Target, a DUF982 domain-containing protein from Rhizobiaceae: MKLTRWTEPVEVNFDTTNKNVIAGPFDALALLTEDWPHTRGLNFVRARSACRAALDGRKSPEEARKCFEDAVSEARRQKPH

Starting binder, a 119-residue nanobody (VHH): EVQLVESGGGVVQPGRSLRLSCAASGFISASLWTSWVRQAPGKGLEWIGDIDLFHQTDYNPSLKSLVTISRDDSTNTLYLQMNSLRAEDTAIYYCAKFYVSGGVLAALWGKGTLVTVSS

Predicted complex (target, then binder):
Amino acid sequence: MKLTRWTEPVEVNFDTTNKNVIAGPFDALALLTEDWPHTRGLNFVRARSACRAALDGRKSPEEARKCFEDAVSEARRQKPH
Amino acid sequence: EVQLVESGGGVVQPGRSLRLSCAASGFISASLWTSWVRQAPGKGLEWIGDIDLFHQTDYNPSLKSLVTISRDDSTNTLYLQMNSLRAEDTAIYYCAKFYVSGGVLAALWGKGTLVTVSS
Repeated sequence: MKLTRWTEPVEVNFDTTNKNVIAGPFDALALLTEDWPHTRGLNFVRARSACRAALDGRKSPEEARKCFEDAVSEARRQKPH
Repeated sequence: EVQLVESGGGVVQPGRSLRLSCAASGFISASLWTSWVRQAPGKGLEWIGDIDLFHQTDYNPSLKSLVTISRDDSTNTLYLQMNSLRAEDTAIYYCAKFYVSGGVLAALWGKGTLVTVSS
């Protein structure tokens, strides 16, 4: 199945000088897997599960977007280790 | 040619437990996550649950008290533990690995293993 994109991308910046624009569940799952801060909060876990579910067609892409935004907010409150 | 091979199926009495295994017959790229799915006779596919690279699991809410998914990283083998089996758990059980190939999400499916719950 074709990779679904969100109607509105999510801007992610963990530094003040860089912004990443994440356009859908696949790119979100990649970021959650590779370069996420070391702390695994509740929203990190929910976002990974929601993105897998969206890619598998079990959840809407927009539901995964909300979960991913929550994970981004959680990570911004933390310093990278 | 790489195939996923499920094993551990068979005939089992209601109330018993059963552990299914899923292993690759050759080399495959590291997967992003792996799922168990089942299909009862005459019905559609039902997602059971999945497990990712961090061993984080997610389950179908209707099944979560009855199943546990785990993996052994040393053998790259996926397991499905099923407890308190019921007649409605009779199905063909499949595993699927989801991975990135050429910048695209791809899936590799096993051939399935039959579980029959019968007195």

The site is mostly helical. Target Phe26, Leu29 and Leu55 offer a hydrophobic surface to binder Trp33, Val100 and Leu105, while target Arg48, Arg52 and Arg58 offer positive charge to the binder's CDR2 region. Numbering is sequential along each chain and follows no antibody scheme.

All structures and effects on binding here are computed, not measured. Each step makes one or more swaps in the reference, the best binder so far.

## Step 1: Gln at 52

Q: Is the p.Asp52Gln variant predicted to bind the target more strongly?

A: No, it is predicted to bind far more weakly. Binder Asp52, in CDR2, forms salt bridges with target Arg48 and Arg52. Glutamine is longer and uncharged, and the variant cannot be placed reliably on the target. The starting design remains the reference.

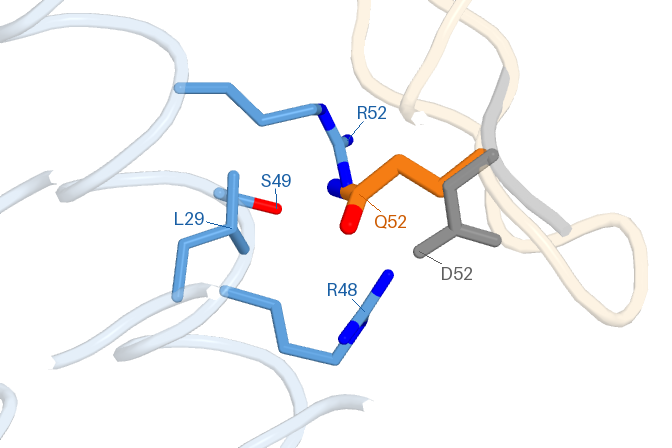
The p.Asp52Gln variant is overlaid on the reference pose, with the old side chain gray, the new one orange, and target Leu29, Arg48, Ser49 and Arg52 blue. Dashes in these pictures mark polar contacts in a single prediction; the description keeps to bonds found in a majority of the models.

## Step 2: Gly at 52

Q: Does p.Asp52Gly improve complementarity at the interface?

A: No, predicted binding worsens greatly, and the swap is dropped. Glycine removes the side chain that pairs with both target arginines and may also loosen the loop. Again, no dependable pose emerges.

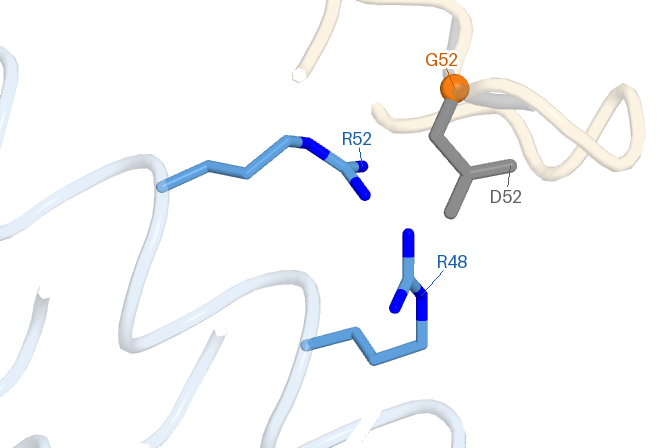
The p.Asp52Gly variant is overlaid on the reference pose beside target Arg48 and Arg52.

## Step 3: His at 30

Q: How does p.Ala30His look for binding?

A: Promising: predicted binding improves greatly, and this becomes the reference. In CDR1, alanine makes no lasting contact, whereas histidine rests against target Glu34 and hydrogen-bonds to it. Binder Leu32 also gains contact with target Phe26, and binder Gln56 gains hydrogen bonds to target Arg48 and the Val45 backbone, although binder Phe54 leaves target Arg40. The benefit may therefore extend beyond the new polar contact.

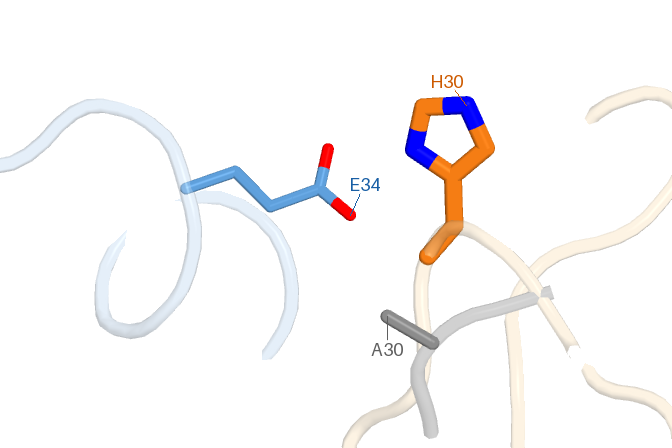
The p.Ala30His swap is shown beside target Glu34, with the old binder overlaid on the new pose.

## Step 4: Asn at 52

Q: Does p.Asp52Asn reduce how well the binder holds onto the target?

A: Yes, the predicted hold is much reduced, so the reference stands. The variant has no trustworthy pose. Asparagine is close to aspartate in size but neutral, which suggests that target Arg48 and Arg52 need the negative charge itself.

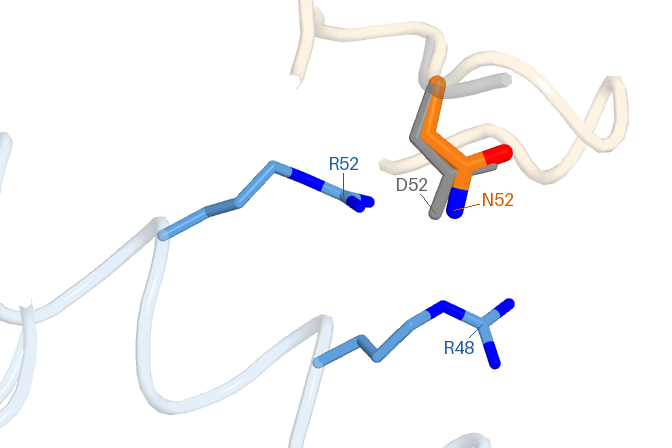
The p.Asp52Asn variant is overlaid on the reference pose near target Arg48 and Arg52.

## Step 5: Tyr at 30

Q: Is the p.His30Tyr variant predicted to bind more strongly?

A: No, it is expected to bind far more weakly, and His30 stays. Tyrosine loses the interaction with target Glu34 and finds no steady replacement. Binder Leu32, Phe54 and Asp58 also lose contacts with target Leu29, Phe44 and Ser49, respectively. The larger ring may unsettle how the binder sits.

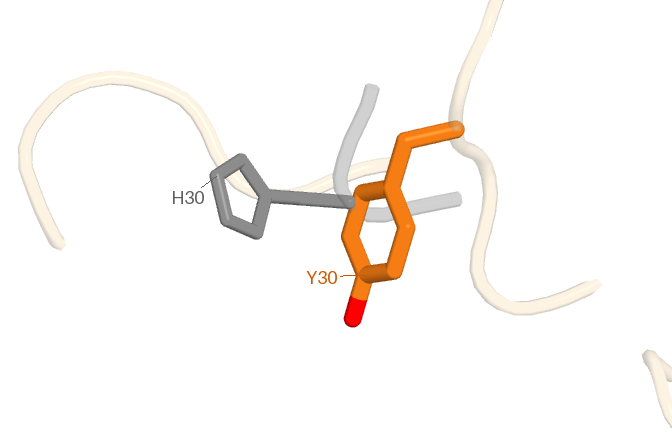
The p.His30Tyr swap is shown with the old binder overlaid on the new pose.

## Step 6: Positions 31, 55, 56 and 100

Q: Do p.Ser31Val, p.His55Gly, p.Gln56Asp and p.Val100Ile together improve complementarity?

A: Yes, predicted binding improves, and all four enter the reference. Binder residue 56 trades hydrogen bonds to target Val45 and Arg48 for a salt bridge with that arginine, while still touching the valine. Binder Ile100, like valine before it, lies against target Phe26. Neither Val31 nor Gly55 of the binder makes steady contact, and its His30 loses packing against target Glu34. The new charge pair plausibly helps, but no swap is tested alone.

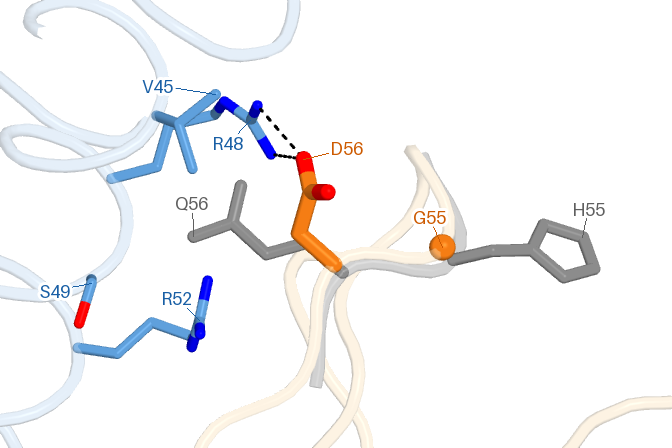
The p.Gln56Asp and p.His55Gly swaps appear with target Val45, Arg48, Ser49 and Arg52.

## Step 7: Arg at 104

Q: How does p.Val104Arg look for binding?

A: Unremarkable, with predicted binding about unchanged, so Val104 stays. Both side chains only graze target Phe26, which may explain why this CDR3 position tolerates such different chemistry.

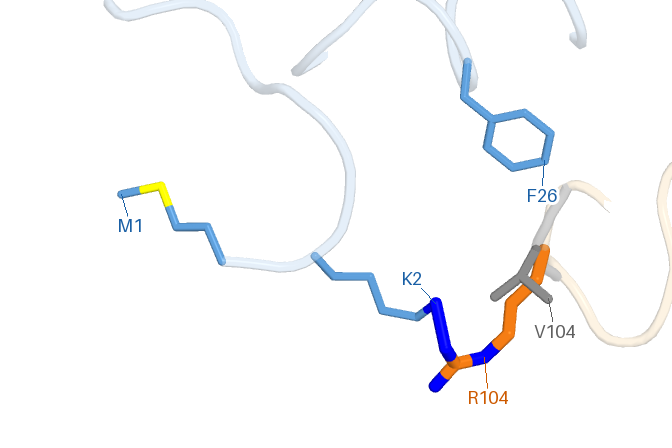
The p.Val104Arg swap appears with target Met1, Lys2 and Phe26.

## Step 8: Tyr at 105

Q: Does p.Leu105Tyr loosen the binder's hold?

A: Yes, the modelled hold is reduced, and Leu105 stays. This CDR3 leucine nestles against target Phe26 and Leu55. Tyrosine keeps the first contact but exchanges the second for target Met1 and Leu3. Its larger, more polar ring probably suits the hydrophobic patch less well.

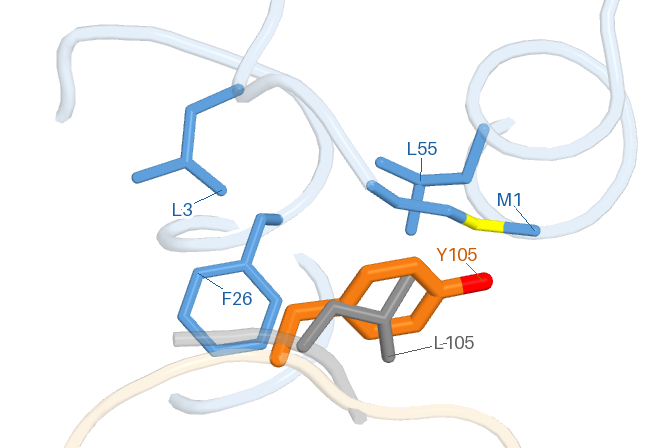
The p.Leu105Tyr swap appears with target Met1, Leu3, Phe26 and Leu55.

## Step 9: Phe at 33

Q: Is the p.Trp33Phe variant predicted to bind more strongly?

A: No, it is predicted to bind far more weakly, and Trp33 stays in CDR1. Both rings meet target Leu29, Arg52 and Leu55, and phenylalanine adds target Asp56. The binder's own Asp56 loses touch with target Val45. These changes hardly explain so large a drop, though tryptophan's broader ring may fill the space better.

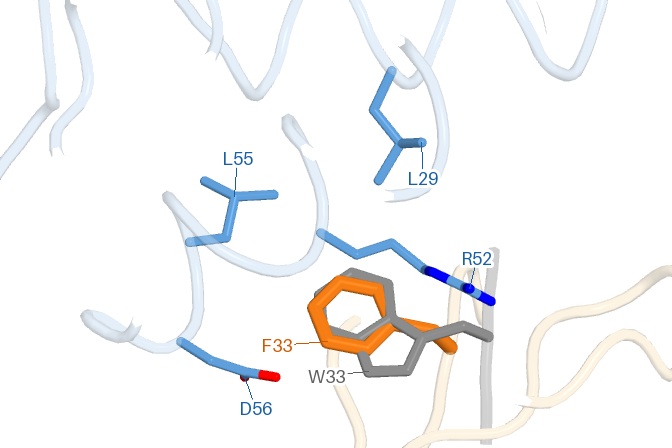
The p.Trp33Phe swap appears with target Leu29, Arg52, Leu55 and Asp56.

## Step 10: Positions 32, 50, 104 and 105

Q: Do p.Leu32Gly, p.Asp50Glu, p.Val104Tyr and p.Leu105Val together improve complementarity?

A: No, computed binding worsens greatly, and none is kept. In the reference, binder Leu32 covers target Phe26, Leu29 and Thr33, and binder Asp50 forms salt bridges with target Arg52 and Arg58. The swaps cut back two contacting leucines, lengthen that acid and enlarge a peripheral residue. With combined changes and no reliable pose, the cause remains open.

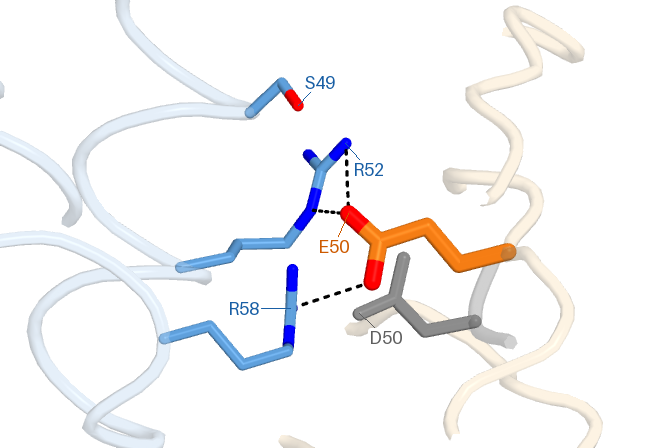
The p.Asp50Glu swap appears with target Ser49, Arg52 and Arg58.

## Step 11: Glu at 32

Q: How does p.Leu32Glu look for binding?

A: Poor; predicted binding deteriorates sharply, and the leucine stays. The variant's placement is uncertain. Glutamate would bring charge against the largely nonpolar surface of target Phe26, Leu29 and Thr33, where shedding its surrounding water is probably costly.

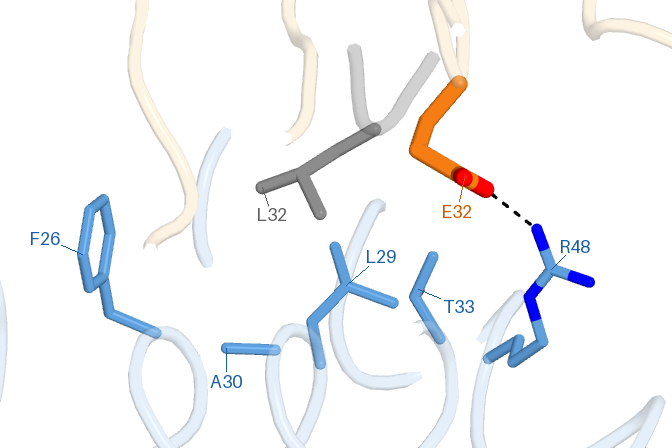
The p.Leu32Glu swap appears with target Phe26, Leu29, Ala30, Thr33 and Arg48.

## Step 12: Gln at 52 in a new context

Q: With Asp56 now in the binder, does p.Asp52Gln reduce its hold?

A: Yes, the predicted hold is greatly reduced, and Asp52 stays. No convincing pose is found. Binder Asp56 also pairs with target Arg48 in the reference, but apparently cannot stand in for an acid that reaches both Arg48 and Arg52 of the target.

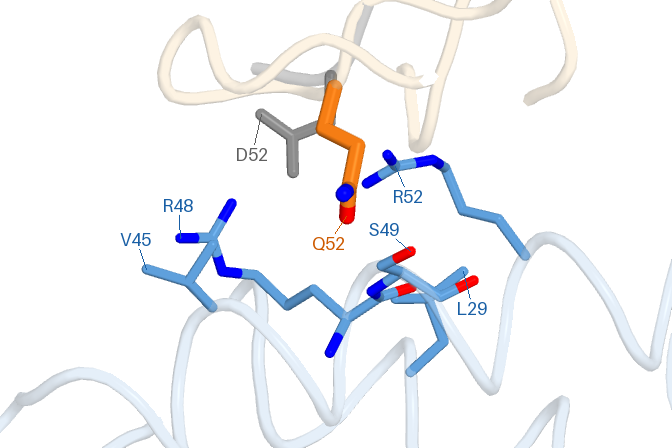
The p.Asp52Gln variant is overlaid on the reference pose near target Leu29, Val45, Arg48, Ser49 and Arg52.

## Step 13: Tyr at 103

Q: Is the p.Gly103Tyr variant predicted to bind more strongly?

A: No, it appears comparable in the model, so Gly103 stays. This CDR3 glycine only brushes target Phe26, and tyrosine adds just a glancing contact with target Leu3. The ring seems to find little surface to bury.

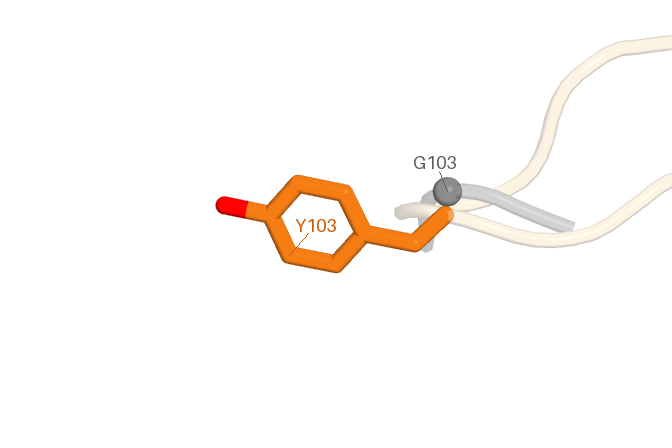
The p.Gly103Tyr swap is shown close up.

## Step 14: Phe at 103

Q: Does p.Gly103Phe improve complementarity?

A: No, predicted binding is essentially unchanged, and the reference stands. Like glycine, phenylalanine merely skims target Phe26. With or without a hydroxyl, a ring here seems to add little.

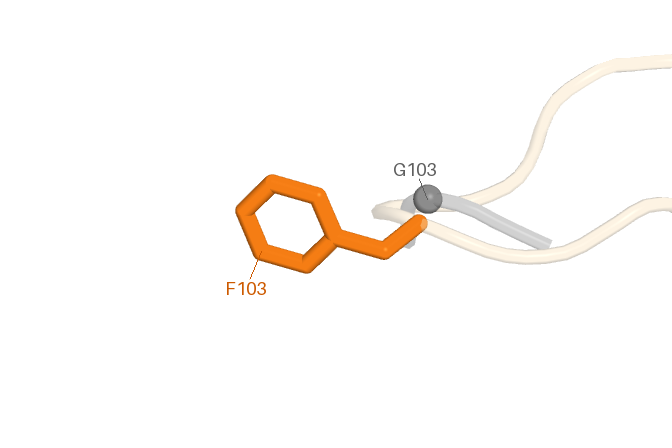
The p.Gly103Phe swap is shown close up.

## Step 15: Pro at 53

Q: How does p.Leu53Pro look for binding?

A: Promising: predicted binding improves, and Pro53 joins the reference. Both residues sit against target Thr33. Binder His30 regains its packing against target Glu34, while binder Asp50 and Asp56 lose theirs against target Arg52 and Val45, respectively, but keep their salt bridges. The contacts offer no clear explanation, though proline restricts the backbone and may steady CDR2 in a suitable shape.

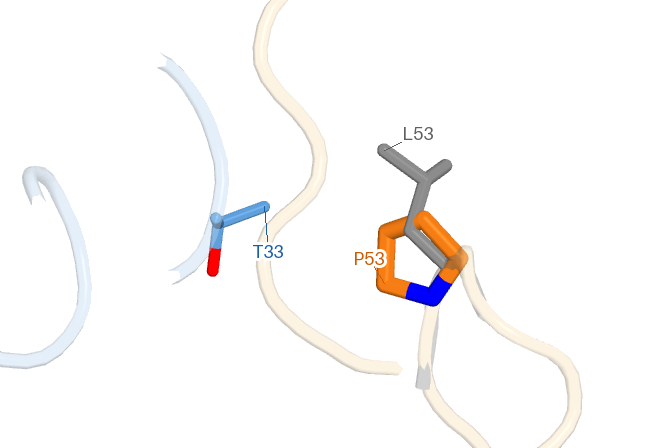
The p.Leu53Pro swap appears with target Thr33.

## Step 16: Asn at 30

Q: Does p.His30Asn weaken the binder's hold?

A: No, the predicted hold is about the same, and His30 stays. Asparagine makes only faint contact with target Glu34, so histidine's hydrogen bond seems dispensable in this reference. A medium-sized polar residue may suffice, although contacts alone do not explain why alanine and tyrosine fare so much worse in earlier designs.

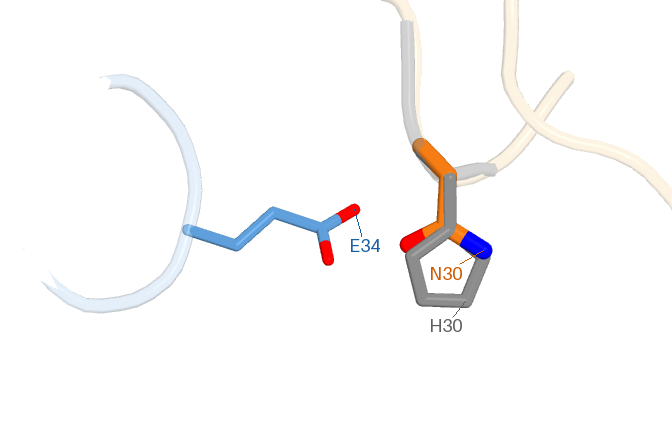
The p.His30Asn swap appears with target Glu34.

## Step 17: Positions 32, 56, 103 and 104

Q: Is the variant with p.Leu32Gly, p.Asp56Ile, p.Gly103Met and p.Val104Tyr predicted to bind more strongly?

A: No, it is expected to bind far more weakly, and all four are dropped. Glycine gives up leucine's contacts with target Phe26, Leu29 and Thr33. Isoleucine loses the salt bridge to target Arg48, instead touching target Val45 and making a backbone hydrogen bond to target Arg52. The two CDR3 residues contact little or nothing.

Elsewhere, binder Asp58 loses its bonds to target Ser49 and Arg52, while binder Val31 and Asp50 gain some packing. Lost hydrophobic cover and lost charge pairs may both matter, but their effects cannot be separated.

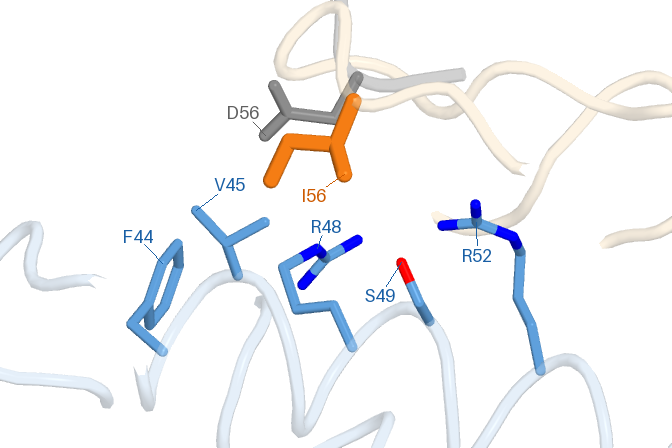
The p.Asp56Ile swap appears with target Phe44, Val45, Arg48, Ser49 and Arg52.

## Step 18: Ile at 54

Q: Does p.Phe54Ile improve complementarity?

A: No, predicted binding worsens, and Phe54 stays. This CDR2 ring spans target Thr33, Phe44 and Arg48, of which isoleucine reaches only Phe44. Packing against target Arg52 also shifts from binder Asp52 to Asp50. Hydrophobicity alone seems insufficient without the ring's reach and flat face.

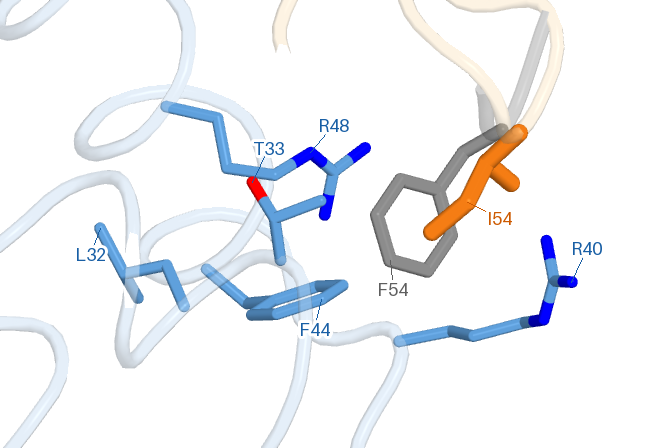
The p.Phe54Ile swap appears with target Leu32, Thr33, Arg40, Phe44 and Arg48.

## What this target wants

The best design overall is the reference from step 15: EVQLVESGGGVVQPGRSLRLSCAASGFISHVLWTSWVRQAPGKGLEWIGDIDPFGDTDYNPSLKSLVTISRDDSTNTLYLQMNSLRAEDTAIYYCAKFYISGGVLAALWGKGTLVTVSS

It carries p.Ala30His, p.Ser31Val, p.Leu53Pro, p.His55Gly, p.Gln56Asp and p.Val100Ile. Its interface is confidently modelled, and it is predicted to bind far better than the start.

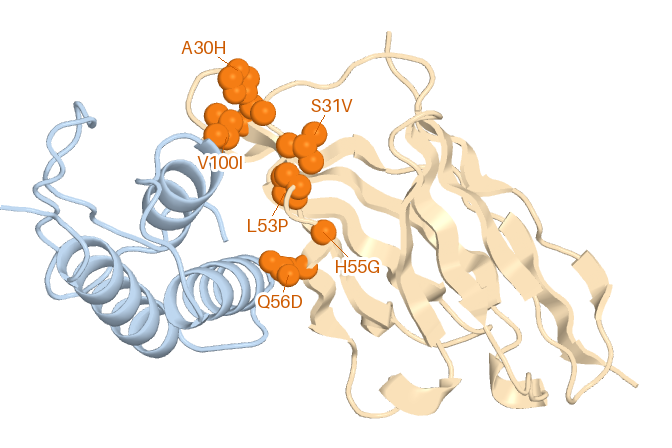
The whole final complex shows the target in pale blue, the binder in pale orange, and side chains that differ from the start as orange spheres.

The predictions favor an acidic CDR2 facing target Arg48, Arg52 and Arg58. Binder Asp52 has the clearest support, with Asp50, Asp56 and Asp58 supplying further salt bridges.

They also favor well-fitted hydrophobic side chains: binder Leu32, Trp33, Ile100 and Leu105 over target Phe26, Leu29 and Leu55, and the ring of binder Phe54 against target Phe44 and Arg48. Histidine or asparagine suits binder position 30, near target Glu34, and proline suits position 53.

In the binder, the predictions argue against neutralizing Asp52, placing an acid at 32, shrinking the aromatics at 33 and 54, or putting tyrosine at 30 or 105. Positions 103 and 104 tolerate the larger side chains tried singly, but offer no predicted gain.